# Reading an antibody interface on a late transcription coactivator

The starting design is an antibody Fv modelled against a helical, largely acidic face of a late transcription coactivator. All structures and binding effects here come from computer prediction, with none measured in a laboratory.

Target sequence: MATENDKIEFSKRVEELAEAQGLSLLTACFEVADEQSVEEDQIHSHIHPVLKEKIRMEAISNRVLRVEQENNLDFLFNQ

Starting design: VH: QVQLQQSGAELVRAGSSVKMSCKASGYNPQRVLINWVKQRPGQGLEWIGYIFIGNAETSYNEKFKGKTTLTVDRSSSTAYMQLRSLTSEDAAVYFCARLGNLDKNSKNPGVGSWGQGTTLTVSS VL: DIQMTQTTSSLSASLGDRVTISCRASQDISNYLNWYQQKPDGTVKLLIYYASRLASGVPSRFSGSGSGTDYSLTISNLEHEDIATYFCQQTYRAPTTFGGGTKLEIK

Folding the sequences together gives this model.
Amino acid sequence: MATENDKIEFSKRVEELAEAQGLSLLTACFEVADEQSVEEDQIHSHIHPVLKEKIRMEAISNRVLRVEQENNLDFLFNQ
Amino acid sequence: QVQLQQSGAELVRAGSSVKMSCKASGYNPQRVLINWVKQRPGQGLEWIGYIFIGNAETSYNEKFKGKTTLTVDRSSSTAYMQLRSLTSEDAAVYFCARLGNLDKNSKNPGVGSWGQGTTLTVSS
Amino acid sequence: DIQMTQTTSSLSASLGDRVTISCRASQDISNYLNWYQQKPDGTVKLLIYYASRLASGVPSRFSGSGSGTDYSLTISNLEHEDIATYFCQQTYRAPTTFGGGTKLEIK
Repeated sequence: MATENDKIEFSKRVEELAEAQGLSLLTACFEVADEQSVEEDQIHSHIHPVLKEKIRMEAISNRVLRVEQENNLDFLFNQ
Repeated sequence: QVQLQQSGAELVRAGSSVKMSCKASGYNPQRVLINWVKQRPGQGLEWIGYIFIGNAETSYNEKFKGKTTLTVDRSSSTAYMQLRSLTSEDAAVYFCARLGNLDKNSKNPGVGSWGQGTTLTVSS
Repeated sequence: DIQMTQTTSSLSASLGDRVTISCRASQDISNYLNWYQQKPDGTVKLLIYYASRLASGVPSRFSGSGSGTDYSLTISNLEHEDIATYFCQQTYRAPTTFGGGTKLEIK
């Protein structure tokens, strides 16, 4: 069970690790979860809303970039 | 815990390429960040780069970008490292490892697991 | 890149002794320092993380200390199984880098 402080500390750690190691935020979440013995099905409860939004934006950016590189077939089918 | 099992020793001619493997098993092996480390006698340990098995995300030490390619087979939870244009400088033991950036809040550092190493010998 | 220096390349001590192995970083690494043990058969295991935290399953006779640029691994009550090479590693900034190692022999 994650407290509000647990969410803040976990999320700060994710951003710190991503910056220090050059990881995506999503990959850093998995690494921090492993470091802190957080089970995969509990990761969502440790992520602060601000970090969730940053991860969402990162994922959207990656999909847009990939669609452009794949010459628009996925673009026509993805919103 | 995650265990890392590496492929066997290689004897390869100078100028050719080699591909070695690192299989993750145990807890959640498809979500493992695999680092590669080179060890030569007298040169110590050098970090080559990492690959995340989950999405094939990579980062390379600049020193190794022209030498190495990291890939993954997600279905078998296996990371691969290819070394090209082999020279005697490439003869070494290569480890895969979980090297995490652990801090004061780490509770069970599953990182710190190393494979057994793959010895590469380069012949002329 | 951050350079890690272990000035002592080999060290000889007796069973039961206490030894200290030093590691210096070329800049402040804020305790992001690990210690590893590599046995003669080549196997590697994490001993200490975040400068002073003992890894799971590691005997309490191992301890780490230091801050800033200067760090140490202390091994108390040396046993035969402690014959190994000891490496420090900084994880403060990519690329992660290692010290040159200190080989411990017991007489």

Numbering is sequential along each chain. Binder residues carry a VH or VL label, and all others belong to the target.

CDR-H1 and CDR-H2 cover Leu23, Thr27 and Phe30, with CDR-H1 also reaching Glu39 and Glu40. CDR-H3 stretches from Arg13 to Asp34 and Glu35, while CDR-L3 meets Ala20 and Gln21. Each round tests a swap on the template, the best design so far.

## Round 1

Which is predicted to bind more tightly, the VL T91S variant or the template? The variant, which becomes the new template.

This CDR-L3 position hydrogen-bonds to Gln21 through its backbone, so losing a methyl group preserves the bond. Elsewhere, VH Asn108 gains hydrogen bonds to Asp34. That may help, though the link to the swap is unclear.

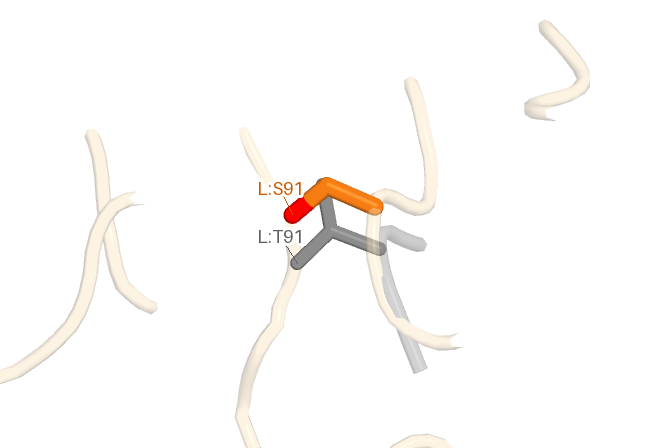
VL T91S, with no target residue near enough to draw; close-ups show old side chains in gray, new ones in orange and target residues in blue. Here and below, any dashes link polar atoms that lie close in one sampled model; the discussion ignores those that don't recur across predictions.

## Round 2

Is the VH F52L variant a weaker or stronger predicted partner? Far weaker, it appears.

VH Phe52 in CDR-H2 rests against Thr27 and Phe30. Leucine yields no reliable docked structure, suggesting that this patch needs the broad aromatic ring as well as hydrophobicity.

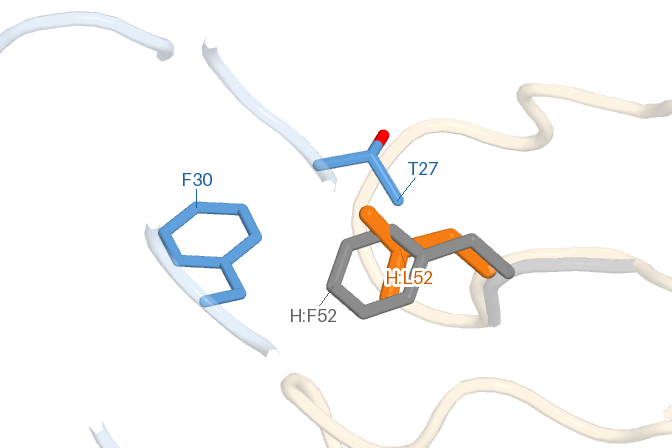
VH F52L beside Thr27 and Phe30.

## Round 3

How would you describe the predicted impact of VH D103S on binding? Negligible, most likely, so the template stays.

In CDR-H3, serine gives up aspartate's salt bridge with Arg13, still touches that residue, and hydrogen-bonds to Glu35. VH Leu102 loses contact with Glu35, and VH Asn108 loses a bond to Asp34. Gains and losses may cancel.

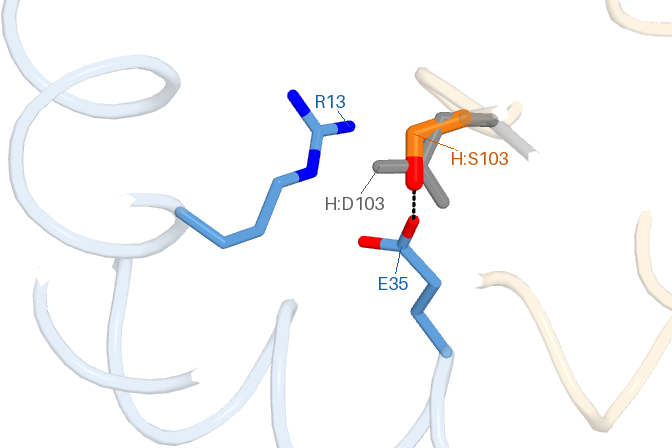
VH D103S with Arg13 and Glu35.

## Round 4

What does VH N101T do to predicted affinity? It leaves it about the same.

Threonine keeps this CDR-H3 position's backbone bond to Arg13 and its packing against Leu17. Only asparagine's side-chain bond to Arg13 disappears, and it seems dispensable.

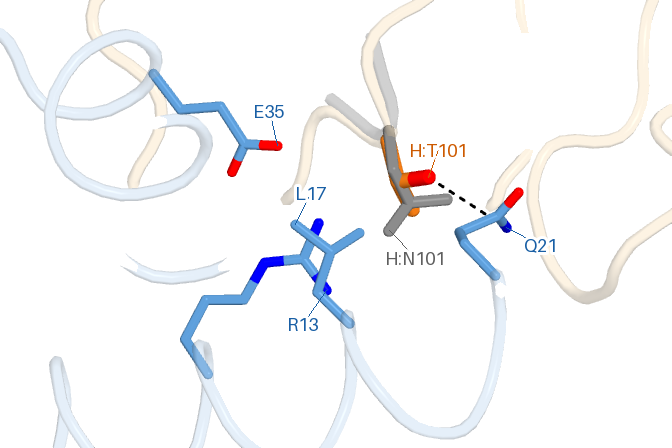
VH N101T among Arg13, Leu17, Gln21 and Glu35.

## Round 5

Between the VH N108H variant and the template, which is the tighter binder in the model? The template.

VH Asn108 in CDR-H3 hydrogen-bonds to both the side chain and backbone of Asp34. Histidine keeps the backbone pairing with Glu35 but leaves Asp34 and touches Ser37. The compact amide probably fits better than a ring.

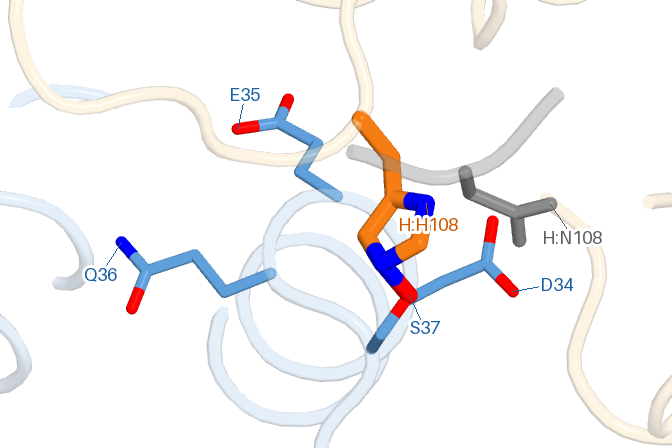
VH N108H alongside Asp34, Glu35, Gln36 and Ser37.

## Round 6

Should VH N28R make a weaker or stronger partner? Apparently neither, by prediction.

VH Asn28 in CDR-H1 only grazes Glu40 in this template. Arginine reaches the backbone of Val38 but forms no salt bridge, and VH Asn108 loses its bond to the Asp34 backbone. Positive charge near acids does not automatically help.

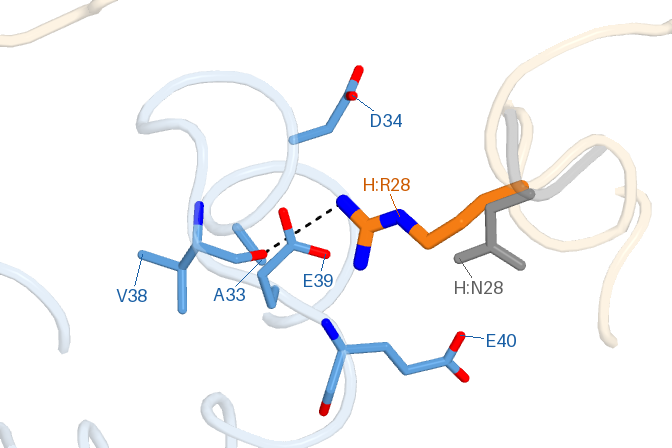
VH N28R near Ala33, Asp34, Val38, Glu39 and Glu40.

## Round 7

What impact on binding is expected from VH R98L? A strongly negative one, most likely.

VH Arg98, at the base of CDR-H3, forms a salt bridge with Asp34. Leucine cannot, and the variant has no dependable pose. The charge pair probably anchors the loop.

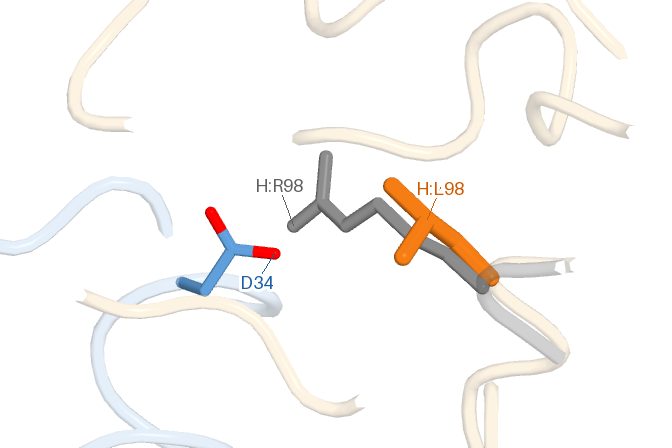
VH R98L opposite Asp34.

## Round 8

What happens to computed affinity with VH S106E? It falls sharply.

VH Ser106 in CDR-H3 just brushes Glu35. With glutamate, the complex cannot be placed confidently. A longer, negative side chain beside Asp34 and Glu35 is plausibly repelled.

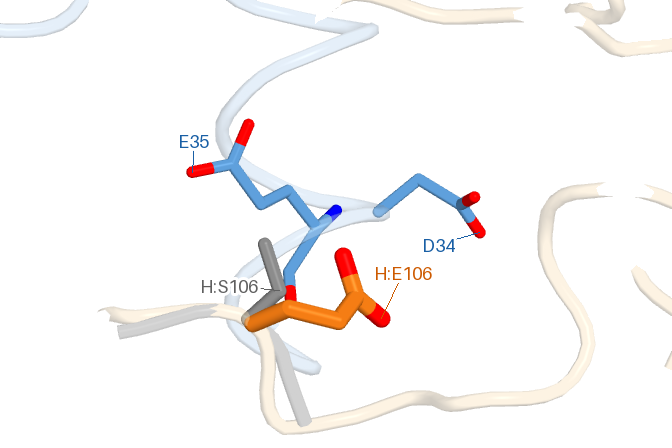
VH S106E next to Asp34 and Glu35.

## Round 9

Which is expected to hold the target more tightly, the VH S106R variant or the template? The template.

Arginine forms a salt bridge with Asp34 and lies against Glu35, but VH Glu57 loses packing with Thr27, as does VH Leu102 with Glu35. Long side chains of either charge fare worse than serine, so small size may matter here.

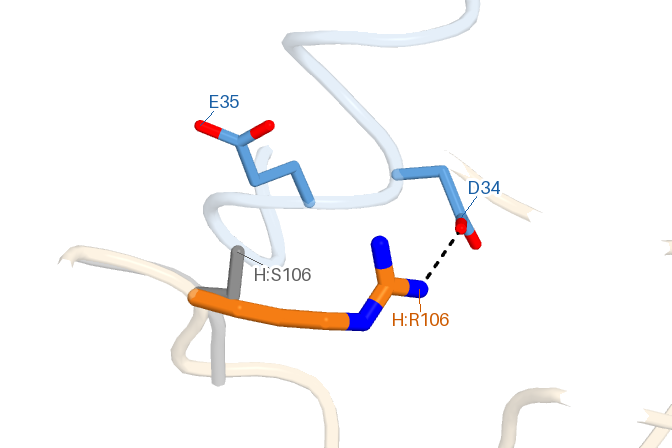
VH S106R next to Asp34 and Glu35.

## Round 10

Does the model make VH L33Y a weaker or stronger partner? Much weaker, it appears.

VH Leu33 in CDR-H1 nestles against Leu23 and Glu31. Tyrosine gives no trustworthy pose, perhaps because its ring is too bulky for that space.

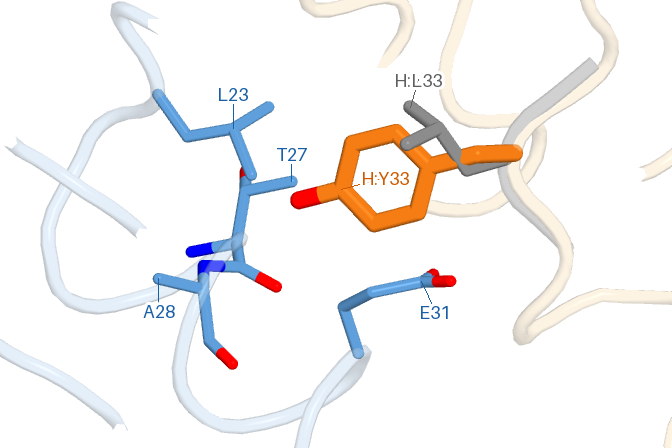
VH L33Y laid onto the template's pose, with Leu23, Thr27, Ala28 and Glu31.

## Round 11

How does VL Y92R affect predicted binding? Negligibly, most likely.

Tyrosine and arginine both merely skim Ala20 and Gln21, so this CDR-L3 side chain seems to contribute little.

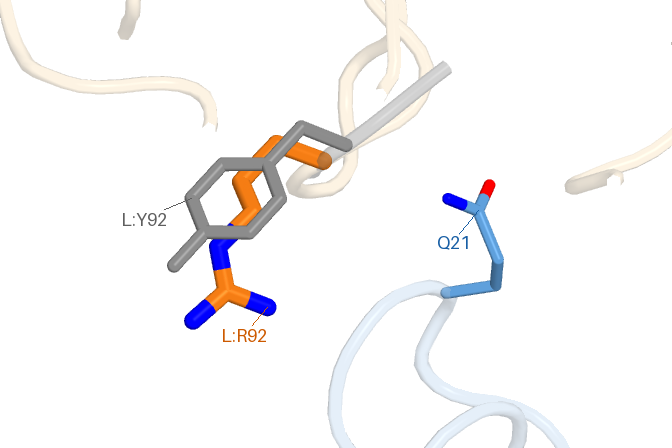
VL Y92R near Gln21.

## Round 12

What does VH V111R do to modelled affinity? It raises it, and the swap joins the template.

VH Val111 in CDR-H3 hardly reaches Asp34. Arginine forms salt bridges with Glu31 and Asp34 and hydrogen-bonds to the Glu31 backbone. Its length and charge seem to suit these acids on neighbouring helical turns, outweighing the lost contact between VH Leu102 and Glu35.

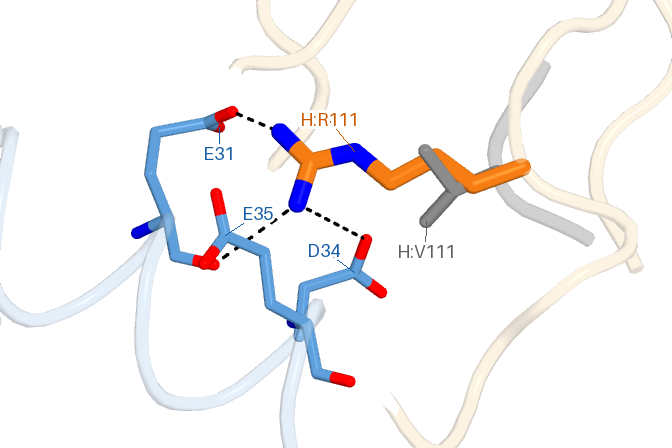
VH V111R with Glu31, Asp34 and Glu35.

## Round 13

Compare the VH L33F variant with the template: which has the tighter predicted binding? The template, by a wide margin.

Phenylalanine keeps contact with Glu31 but trades Leu23 for Thr27, and VH Tyr50 loses its bond to the Gly22 backbone. Both aromatic swaps fare badly here, pointing to ring shape and bulk more than tyrosine's hydroxyl.

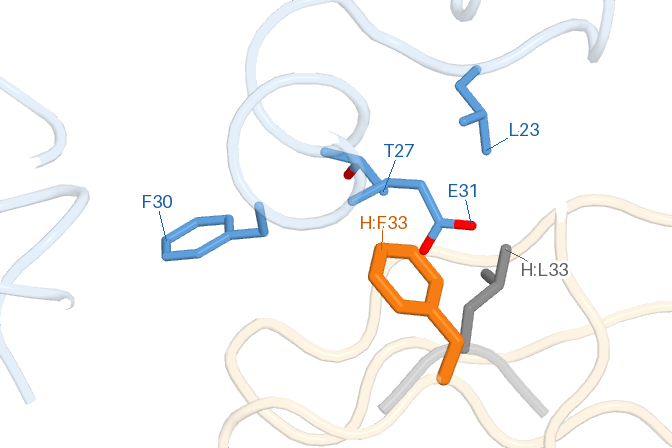
VH L33F among Leu23, Thr27, Phe30 and Glu31.

## Round 14

Is VH L33Q predicted to weaken or strengthen the interaction? To weaken it, apparently.

Glutamine hydrogen-bonds to Gln21 but abandons leucine's packing on Leu23 and Glu31. VH Phe52 exchanges Phe30 for those residues, and VH Tyr50 again loses its Gly22 bond. Taken with the aromatic swaps, this suggests a need for a medium-sized aliphatic side chain.

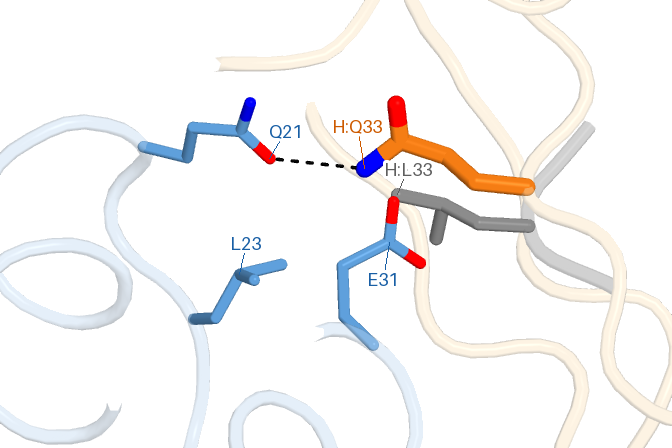
VH L33Q with Gln21, Leu23 and Glu31.

## Round 15

What is the computed impact of VL R93E on binding? Little or none, most likely.

In CDR-L3, arginine lightly touches Ala20 and Gln21, and glutamate only Ala20. VH Asn108 loses a bond to Asp34 without evident cost. Charge reversal seems tolerated at this fringe.

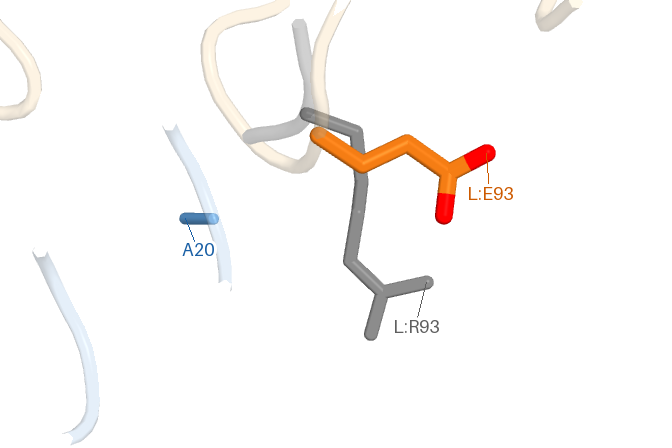
VL R93E near Ala20.

## Round 16

Where does VL Y92F leave predicted affinity? About where it was.

Removing the hydroxyl preserves the same faint contact with Ala20 and Gln21, again suggesting a permissive position.

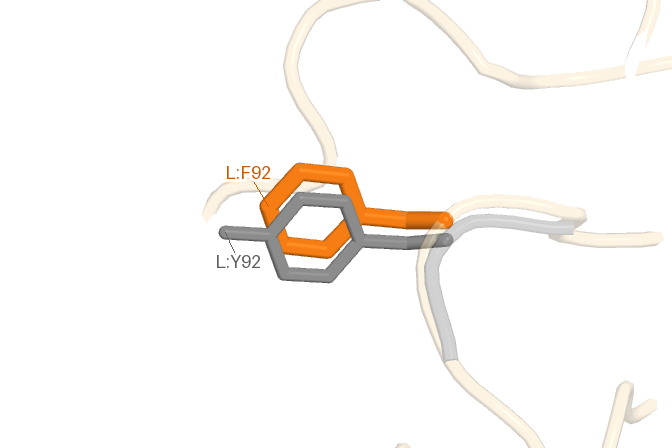
VL Y92F, with no target residue near enough to draw.

## Round 17

Which should bind more tightly in the model, the current template or its VH D103S variant? The variant, so the swap is kept.

In this template, VH Asp103 pairs with Arg13 but also sits close to the like-charged Glu35. Serine replaces both interactions with side-chain and backbone hydrogen bonds to Glu35, against which VH Ser106 now packs. The same swap was neutral in round 3, before VH Arg111 arrived, so its value appears to depend on the surrounding loop.

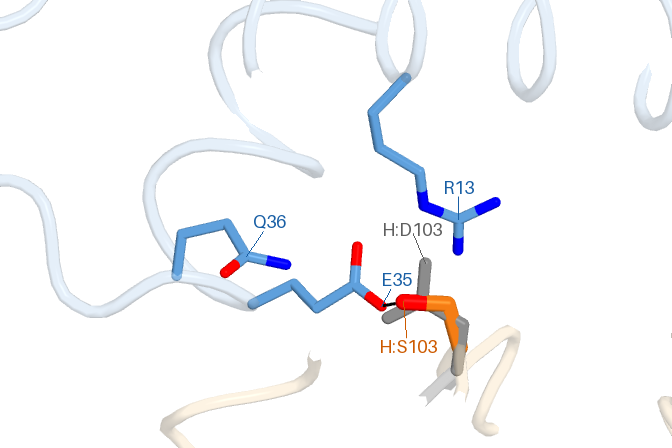
VH D103S with Arg13, Glu35 and Gln36.

## What the predictions favor

The best design combines VL T91S with VH V111R/D103S. It is predicted to bind far better than the start, with moderate confidence in the modelled interface.

Final design: VH: QVQLQQSGAELVRAGSSVKMSCKASGYNPQRVLINWVKQRPGQGLEWIGYIFIGNAETSYNEKFKGKTTLTVDRSSSTAYMQLRSLTSEDAAVYFCARLGNLSKNSKNPGRGSWGQGTTLTVSS VL: DIQMTQTTSSLSASLGDRVTISCRASQDISNYLNWYQQKPDGTVKLLIYYASRLASGVPSRFSGSGSGTDYSLTISNLEHEDIATYFCQQSYRAPTTFGGGTKLEIK

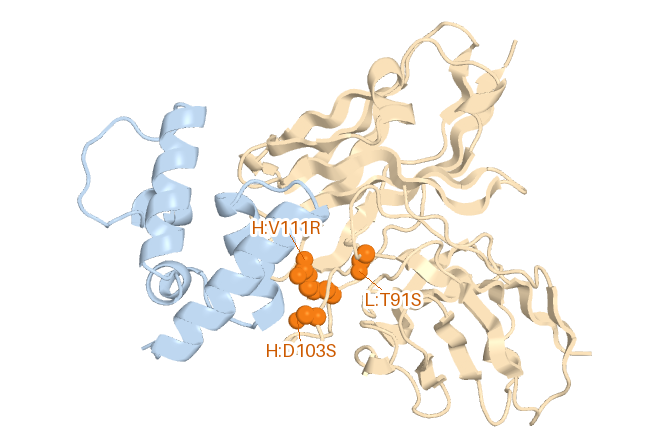
The final complex, with the target pale blue, the binder pale orange and side chains that differ from the start as orange spheres.

The predictions favor a snug fit over Leu23, Thr27 and Phe30, supplied by aliphatic VH Leu33 and aromatic VH Phe52. The acidic stretch from Glu31 to Glu35 suits arginines at VH 98 and 111, together with small, neutral polar residues: VH Ser103, Ser106 and Asn108. Serine is preferred to threonine at VL 91, while VH 28 and 101 and VL 92 and 93 tolerate the swaps tried.

The models argue against rings or glutamine at VH 33, leucine at VH 52 or 98, histidine at VH 108, long charged side chains at VH 106, and negative charge crowding Glu35. A new salt bridge seems worthwhile only where the surrounding fit can accommodate it.